Scientist: What is the target?

Colleague: An Fe-S metabolism associated domain-containing protein from Planctomycetota, possibly just one domain of it.

Scientist: Our binder is a 79-residue minibinder. Here are the sequences.

Target: MTLNDWALELADLDDRDRMETIVELAETLPPLSADKQAAPLPESCRVQECQTPVYLFAEVRDGLLILEADVPRKSPIVRGLVALVVTSLNQQPIDQLRDLPLDLLEKLHLTTALGMTRQQGVRGLMQRIRHAVESSR

Starting binder: QFEVDVDVDNLSDEEFEKLAKELLEILKKVAKSKGRKPKPYYEKLVDSAIKLYKKDKDKKKWAEVVINFATFPINLLLQ

Backbone model:
Amino acid sequence: MTLNDWALELADLDDRDRMETIVELAETLPPLSADKQAAPLPESCRVQECQTPVYLFAEVRDGLLILEADVPRKSPIVRGLVALVVTSLNQQPIDQLRDLPLDLLEKLHLTTALGMTRQQGVRGLMQRIRHAVESSR
Amino acid sequence: QFEVDVDVDNLSDEEFEKLAKELLEILKKVAKSKGRKPKPYYEKLVDSAIKLYKKDKDKKKWAEVVINFATFPINLLLQ
Repeated sequence: MTLNDWALELADLDDRDRMETIVELAETLPPLSADKQAAPLPESCRVQECQTPVYLFAEVRDGLLILEADVPRKSPIVRGLVALVVTSLNQQPIDQLRDLPLDLLEKLHLTTALGMTRQQGVRGLMQRIRHAVESSR
Repeated sequence: QFEVDVDVDNLSDEEFEKLAKELLEILKKVAKSKGRKPKPYYEKLVDSAIKLYKKDKDKKKWAEVVINFATFPINLLLQ
């Protein structure tokens, strides 16, 4: 599912069902690959805008965006938002990733339910992904 | 509590697809039994995970994602 697909799915839900969906999506965040699990997570991968310790690994390999992330299981809302982003964008051709949104919570109809603090964290996440894609061009 | 007791290391692509679709049907039935409409994205996620299971070398990762994804909302609904 793309980010646009998620915007359509969430638009038809009320805030309770939107929040439920985000918590359910927390279970879809793939574990880090084994090489990343074997070492302390690099501070350079920390999404500083998030109060939750989110680590994002973003690179372009063979024209594909490769995303991995680590989010504590005790933070299911943040974990679900990160999972939504990772599963939507991971292994996608960068040619299909134009105009990545920075204000993702507004796009997903989640601003009222989650507030501005989480919007800044997600904005920081999206900026890093956009930077990885643009730097590869 | 709803649990899946399957050795994911021994599943063929077809056996995993069958398992994933059975879990999806259980989720739909449990949601309906609680007066809830199954969310449309459930099927799309399961279908995407089946495709990734067939293509990825790390098959255990995708099996665990699908199992955890399906069992979580089932158990939440059964609370």

Where is the site?

Colleague: On an acidic helical surface of the target that includes Glu20, Glu24 and Glu27, flanked by Met1, Trp6 and Pro30. All structures and binding changes here come from computer prediction, not lab measurement.

Scientist: Each mutant is compared with the working design, the best so far. Take binder tyrosine 42 to leucine with leucine 45 to lysine. Tyr42 hydrogen-bonds to target Glu24; Leu45 grazes target Trp6, Leu25 and Thr28. Does this mutant bind less well?

Colleague: Yes, predicted binding falls, and no reliable placement emerges. Losing the hydrogen bond or putting charge beside nonpolar groups could be responsible.

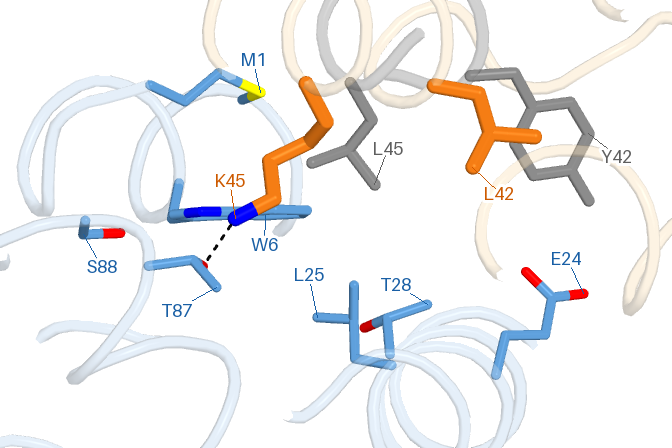
Tyrosine 42 to leucine and leucine 45 to lysine near target Trp6, Glu24 and Thr28, with old side chains gray, new ones orange and target residues blue. Only one of the repeated predictions is pictured each time, with dashes for its possible hydrogen bonds; the text counts only contacts that most of the models share.

Scientist: Phenylalanine 72 to asparagine? The ring lies against target Val23, Glu24 and Glu27. Is that bad news?

Colleague: It's neutral news in the prediction. Asn72 hydrogen-bonds to the Val23 backbone, and both it and binder Asn68 touch Glu27, perhaps compensating for the ring.

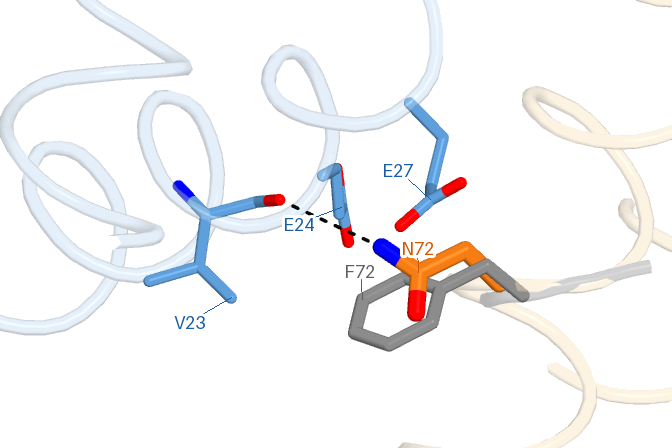
Phenylalanine 72 to asparagine, with target Val23, Glu24 and Glu27.

Scientist: Next, tyrosine 41 to methionine with phenylalanine 69 to leucine. Tyr41 contacts target Met1, Trp6, Glu9 and Thr21 and hydrogen-bonds to Glu24; Phe69 rests on target Thr28. A weaker or stronger partner?

Colleague: Much weaker, the prediction says, with no dependable arrangement. Lost aromatic surface is a plausible cause, though either edit could dominate.

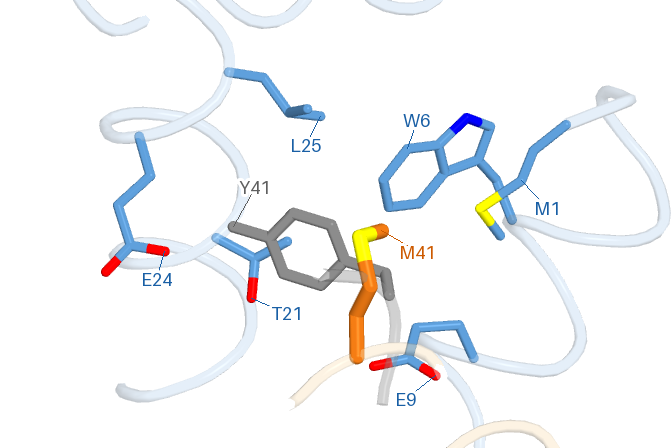
Tyrosine 41 to methionine, with target Met1, Trp6, Glu9, Thr21 and Glu24.

Scientist: What about tyrosine 41 to tryptophan with lysine 39 to arginine? Tyr41 has those same contacts; Lys39 forms salt bridges with target Glu20 and Glu24 and hydrogen-bonds to Thr21. Does binding strengthen or weaken?

Colleague: Neither; predicted binding stays about level. Arg39 pairs with target Asp17 and Glu20, while Trp41 covers the same patch plus Leu25, without the hydrogen bond. Keeping a positive charge and a large ring may suffice.

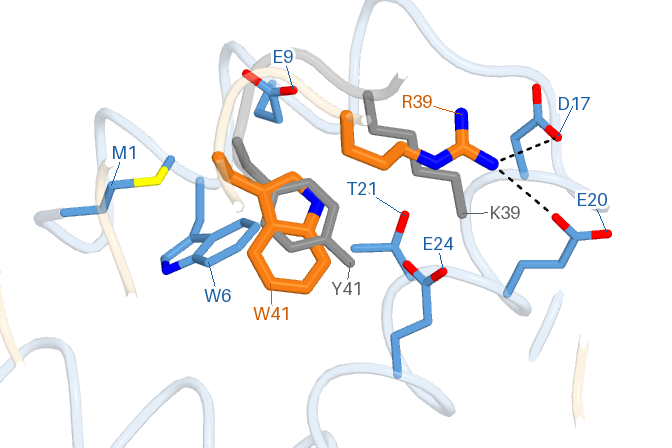
Tyrosine 41 to tryptophan and lysine 39 to arginine, with target Trp6, Asp17, Glu20 and Glu24.

Scientist: Consider arginine 36 to tyrosine with proline 73 to tyrosine. Arg36 bridges to target Asp17 and Glu20, near the like-charged Arg16; Pro73 touches target Glu24. True or false: binding suffers?

Colleague: True, as modelled, and the placement becomes uncertain. Lost salt bridges or crowding at binder position 73 could explain it.

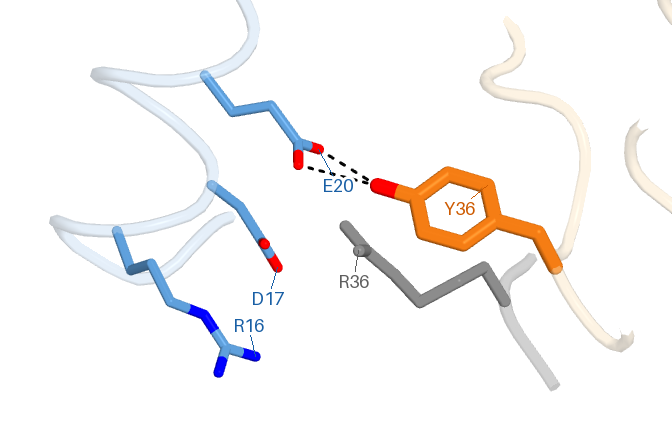
Arginine 36 to tyrosine, with target Arg16, Asp17 and Glu20.

Scientist: Lysine 39 to glycine comes with isoleucine 67 to leucine. Lys39 engages target Glu20, Thr21 and Glu24; Ile67 has no lasting target contact. What happens to the interaction?

Colleague: It's predicted to loosen greatly, leaving no trustworthy pose. I suspect the missing charge, although this pair can't isolate it.

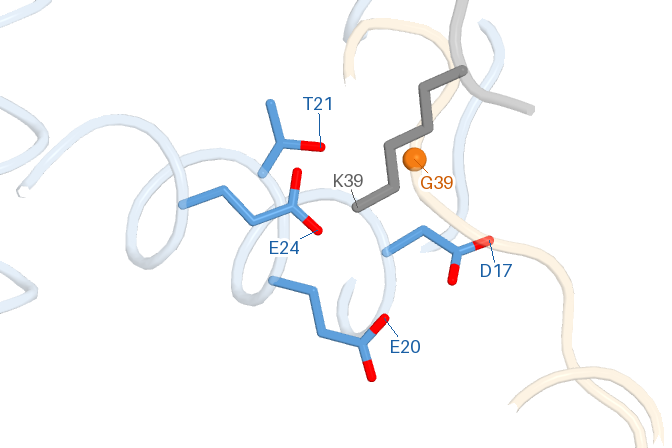
Lysine 39 to glycine, with target Asp17, Glu20, Thr21 and Glu24.

Scientist: Now asparagine 68 to serine with alanine 70 to valine. Asn68 brushes target Glu27; Ala70 makes no steady target contact. Does this bind less well?

Colleague: No, it's predicted to bind better and becomes the working design. Ser68 settles against Glu27, while Val70 stays off the interface. Binder Tyr41 takes over Lys39's hydrogen bond to target Thr21, and binder Val65 reaches target Pro30. The fit may be closer, but neither edit can claim sole credit.

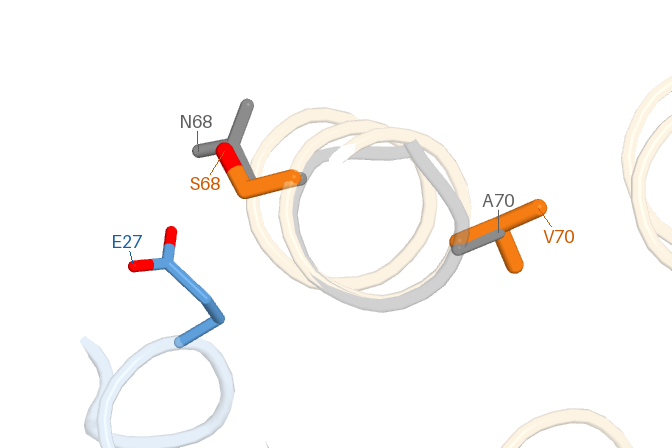
Asparagine 68 to serine and alanine 70 to valine, with target Glu27.

Scientist: Tryptophan 62 to tyrosine changes a ring resting on target Pro30. Is that bad news?

Colleague: Yes, predicted binding suffers. Tyr62 only skims target Pro30, Asn90 and Gln91, and binder Ser68 loses Glu27. Tryptophan's broader face probably covers the proline better.

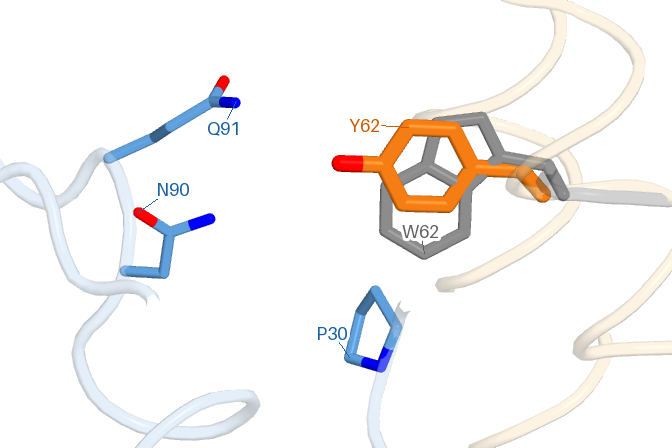
Tryptophan 62 to tyrosine, with target Pro30, Asn90 and Gln91.

Scientist: And valine 8 to isoleucine, in a binder loop with no regular target contact? Weaker or stronger?

Colleague: Apparently neither, by the prediction. Ile8 also stays clear of the target, which probably explains it, although binder Phe69 loses a contact with target Glu24.

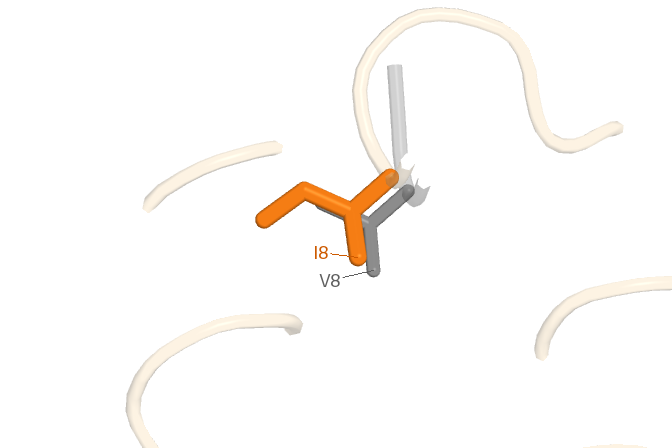
Valine 8 to isoleucine, with no target residue close enough to draw.

Scientist: Lysine 39 to alanine, alone? Lys39 still bridges to target Glu20 and Glu24. Does binding strengthen or weaken?

Colleague: It's predicted to weaken sharply, with no credible pose. Given the glycine and arginine mutants, this loop position seems to need a long, positive side chain facing the acids.

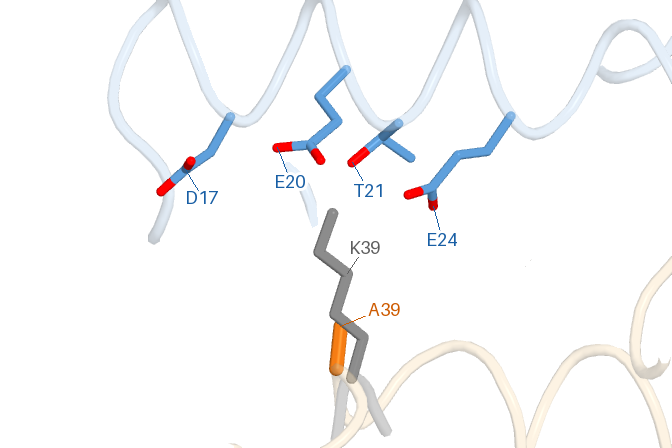
Lysine 39 to alanine, with target Asp17, Glu20, Thr21 and Glu24.

Scientist: Leucine 45 to isoleucine alters a helix residue now touching target Trp6. True or false: it no longer binds as well?

Colleague: False; predicted binding improves, and this becomes the working design. Ile45 keeps Trp6 and adds target Thr28. Branching nearer the backbone probably fills that space better while staying nonpolar, unlike the earlier lysine.

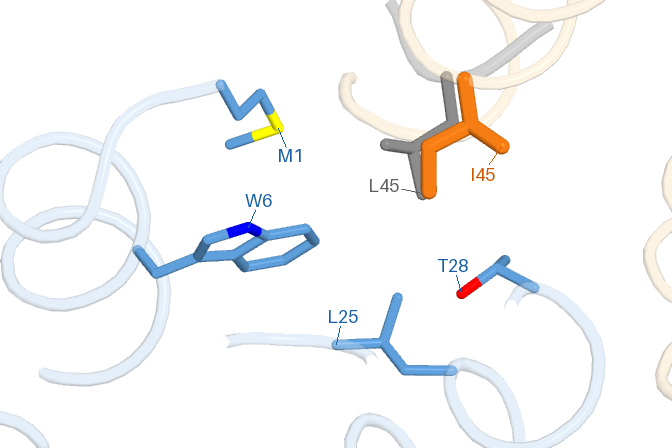
Leucine 45 to isoleucine, with target Met1, Trp6, Leu25 and Thr28.

Scientist: Take tryptophan 62 to methionine with valine 65 to glutamine. Both old residues touch target Pro30, and Val65 also meets Thr28. What does that do?

Colleague: The modelled interaction loosens drastically, and the binder's position becomes unclear. Losing the broad ring and adding a polar group may both spoil this nonpolar contact.

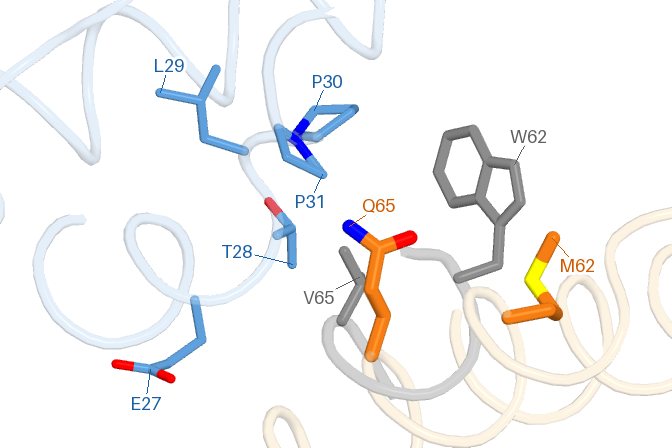
Tryptophan 62 to methionine and valine 65 to glutamine, with target Thr28, Pro30 and Pro31.

Scientist: Then arginine 36 to alanine with lysine 44 to phenylalanine. Arg36 pairs with target Glu20; Lys44 lies against target Met1. Does this bind less well?

Colleague: Yes, far less well in the prediction, without a convincing pose. Removing positive charges opposite an acidic surface is a likely cause, but the edits can't be separated.

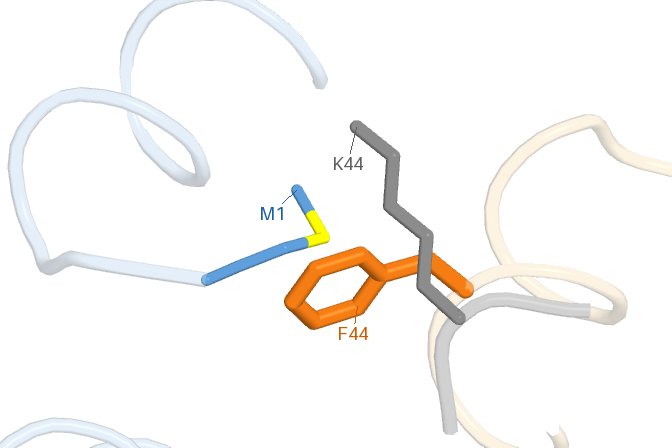
Lysine 44 to phenylalanine, with target Met1.

Scientist: How about proline 73 to threonine with leucine 76 to lysine? Pro73 now just grazes target Glu24; Leu76 has no stable target contact. Bad news?

Colleague: No, good news: predicted binding rises, and both edits enter the working design. Thr73 sits against Glu24, and Lys76 lies along target Glu20, hydrogen-bonding to its backbone. Those gains, perhaps with a more regular helix, seem to outweigh binder Lys39 losing Glu20 and Tyr42 losing Glu24.

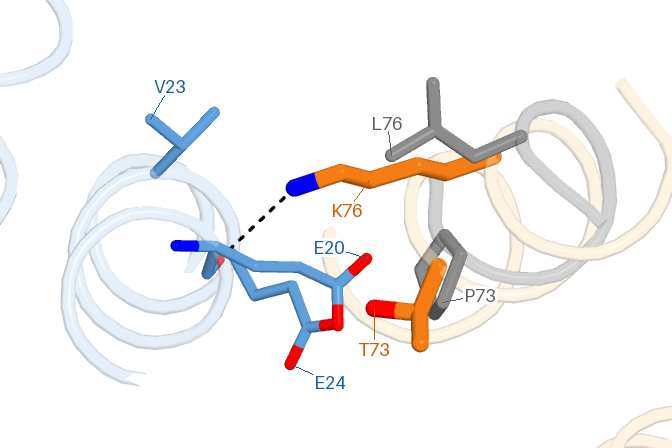
Proline 73 to threonine and leucine 76 to lysine, with target Glu20, Val23 and Glu24.

Scientist: Serine 48 to glutamine lengthens a residue with no persistent target contact. A weaker or stronger partner?

Colleague: About equal, as computed. Gln48 hydrogen-bonds to the backbone of target Thr87, but binder Lys76 loses its bond to Glu20, so the changes may cancel.

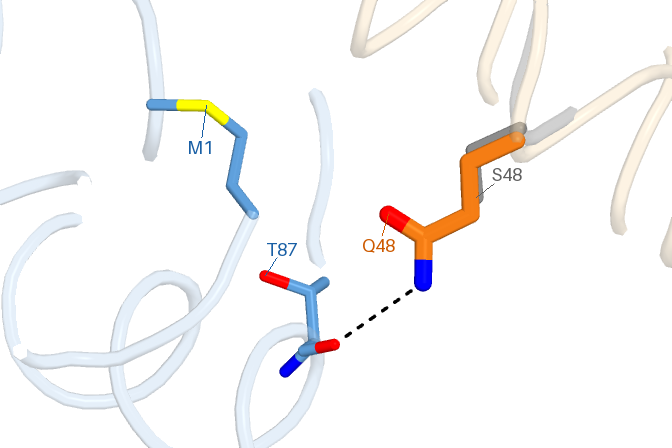
Serine 48 to glutamine, with target Met1 and Thr87.

Scientist: Serine 68 to aspartate, where the serine touches target Glu27? Does that strengthen or weaken binding?

Colleague: It's predicted to weaken it. Asp68 puts negative charge beside Glu27, probably causing repulsion that neutral serine and asparagine avoid.

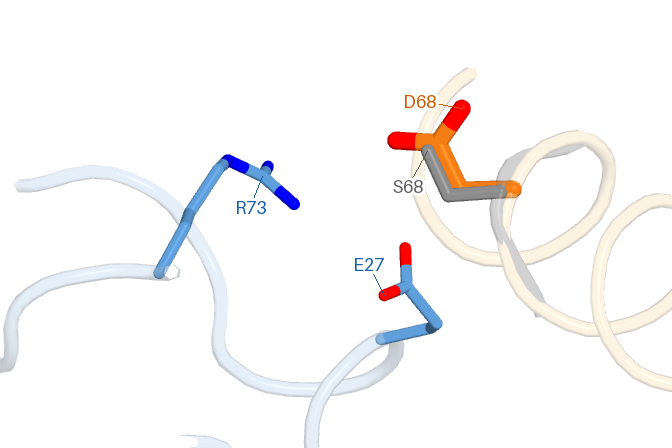
Serine 68 to aspartate, with target Glu27 and Arg73.

Scientist: Threonine 73 to arginine replaces a residue resting on target Glu24. True or false: binding drops?

Colleague: True, and the predicted drop is large. Arg73 forms salt bridges with target Glu20 and Glu24, yet binder Tyr41 and Lys76 lose their hydrogen bonds to Thr21 and Glu20. The contacts don't fully explain it; bulk may disturb the fit, as it may have with tyrosine here.

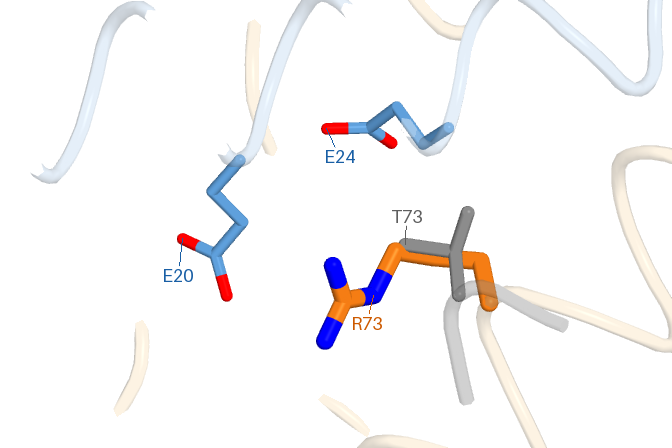
Threonine 73 to arginine, with target Glu20 and Glu24.

Scientist: Which design comes out best?

Colleague: The one carrying Ile45, Ser68, Val70, Thr73 and Lys76. Its modelled interface is confident, and it's predicted to bind far better than the start.

Final binder: QFEVDVDVDNLSDEEFEKLAKELLEILKKVAKSKGRKPKPYYEKIVDSAIKLYKKDKDKKKWAEVVISFVTFTINKLLQ

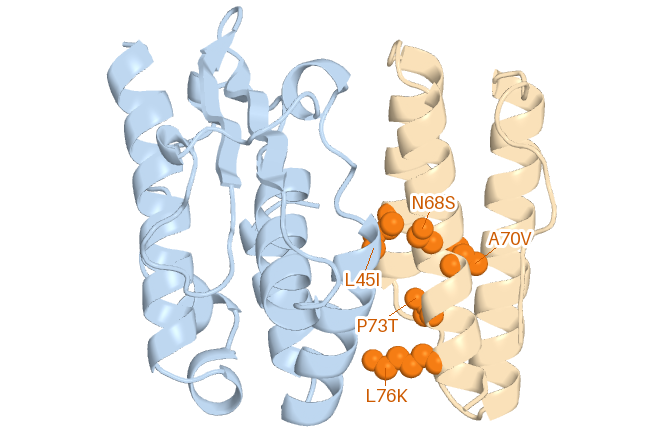
The final complex, with the target pale blue, the binder pale orange and side chains that differ from the start as orange spheres.

Scientist: So what does this target want?

Colleague: The predictions favor positive residues at binder positions 36, 39 and 76, facing the acids around target Glu20, though only 39 is tested alone, and it has no steady contact in the final model. They favor a large aromatic at 41 and isoleucine at 45 for the patch spanning target Trp6 and Thr28, with Trp62, Val65 and Phe69 covering target Thr28 and Pro30. Small, neutral side chains suit binder positions 68 and 73, while 72 accepts phenylalanine or asparagine. They argue against stripping the loop's positive charge, shrinking Trp62, placing an acid beside target Glu27, or adding bulk at binder position 73, even when it brings salt bridges.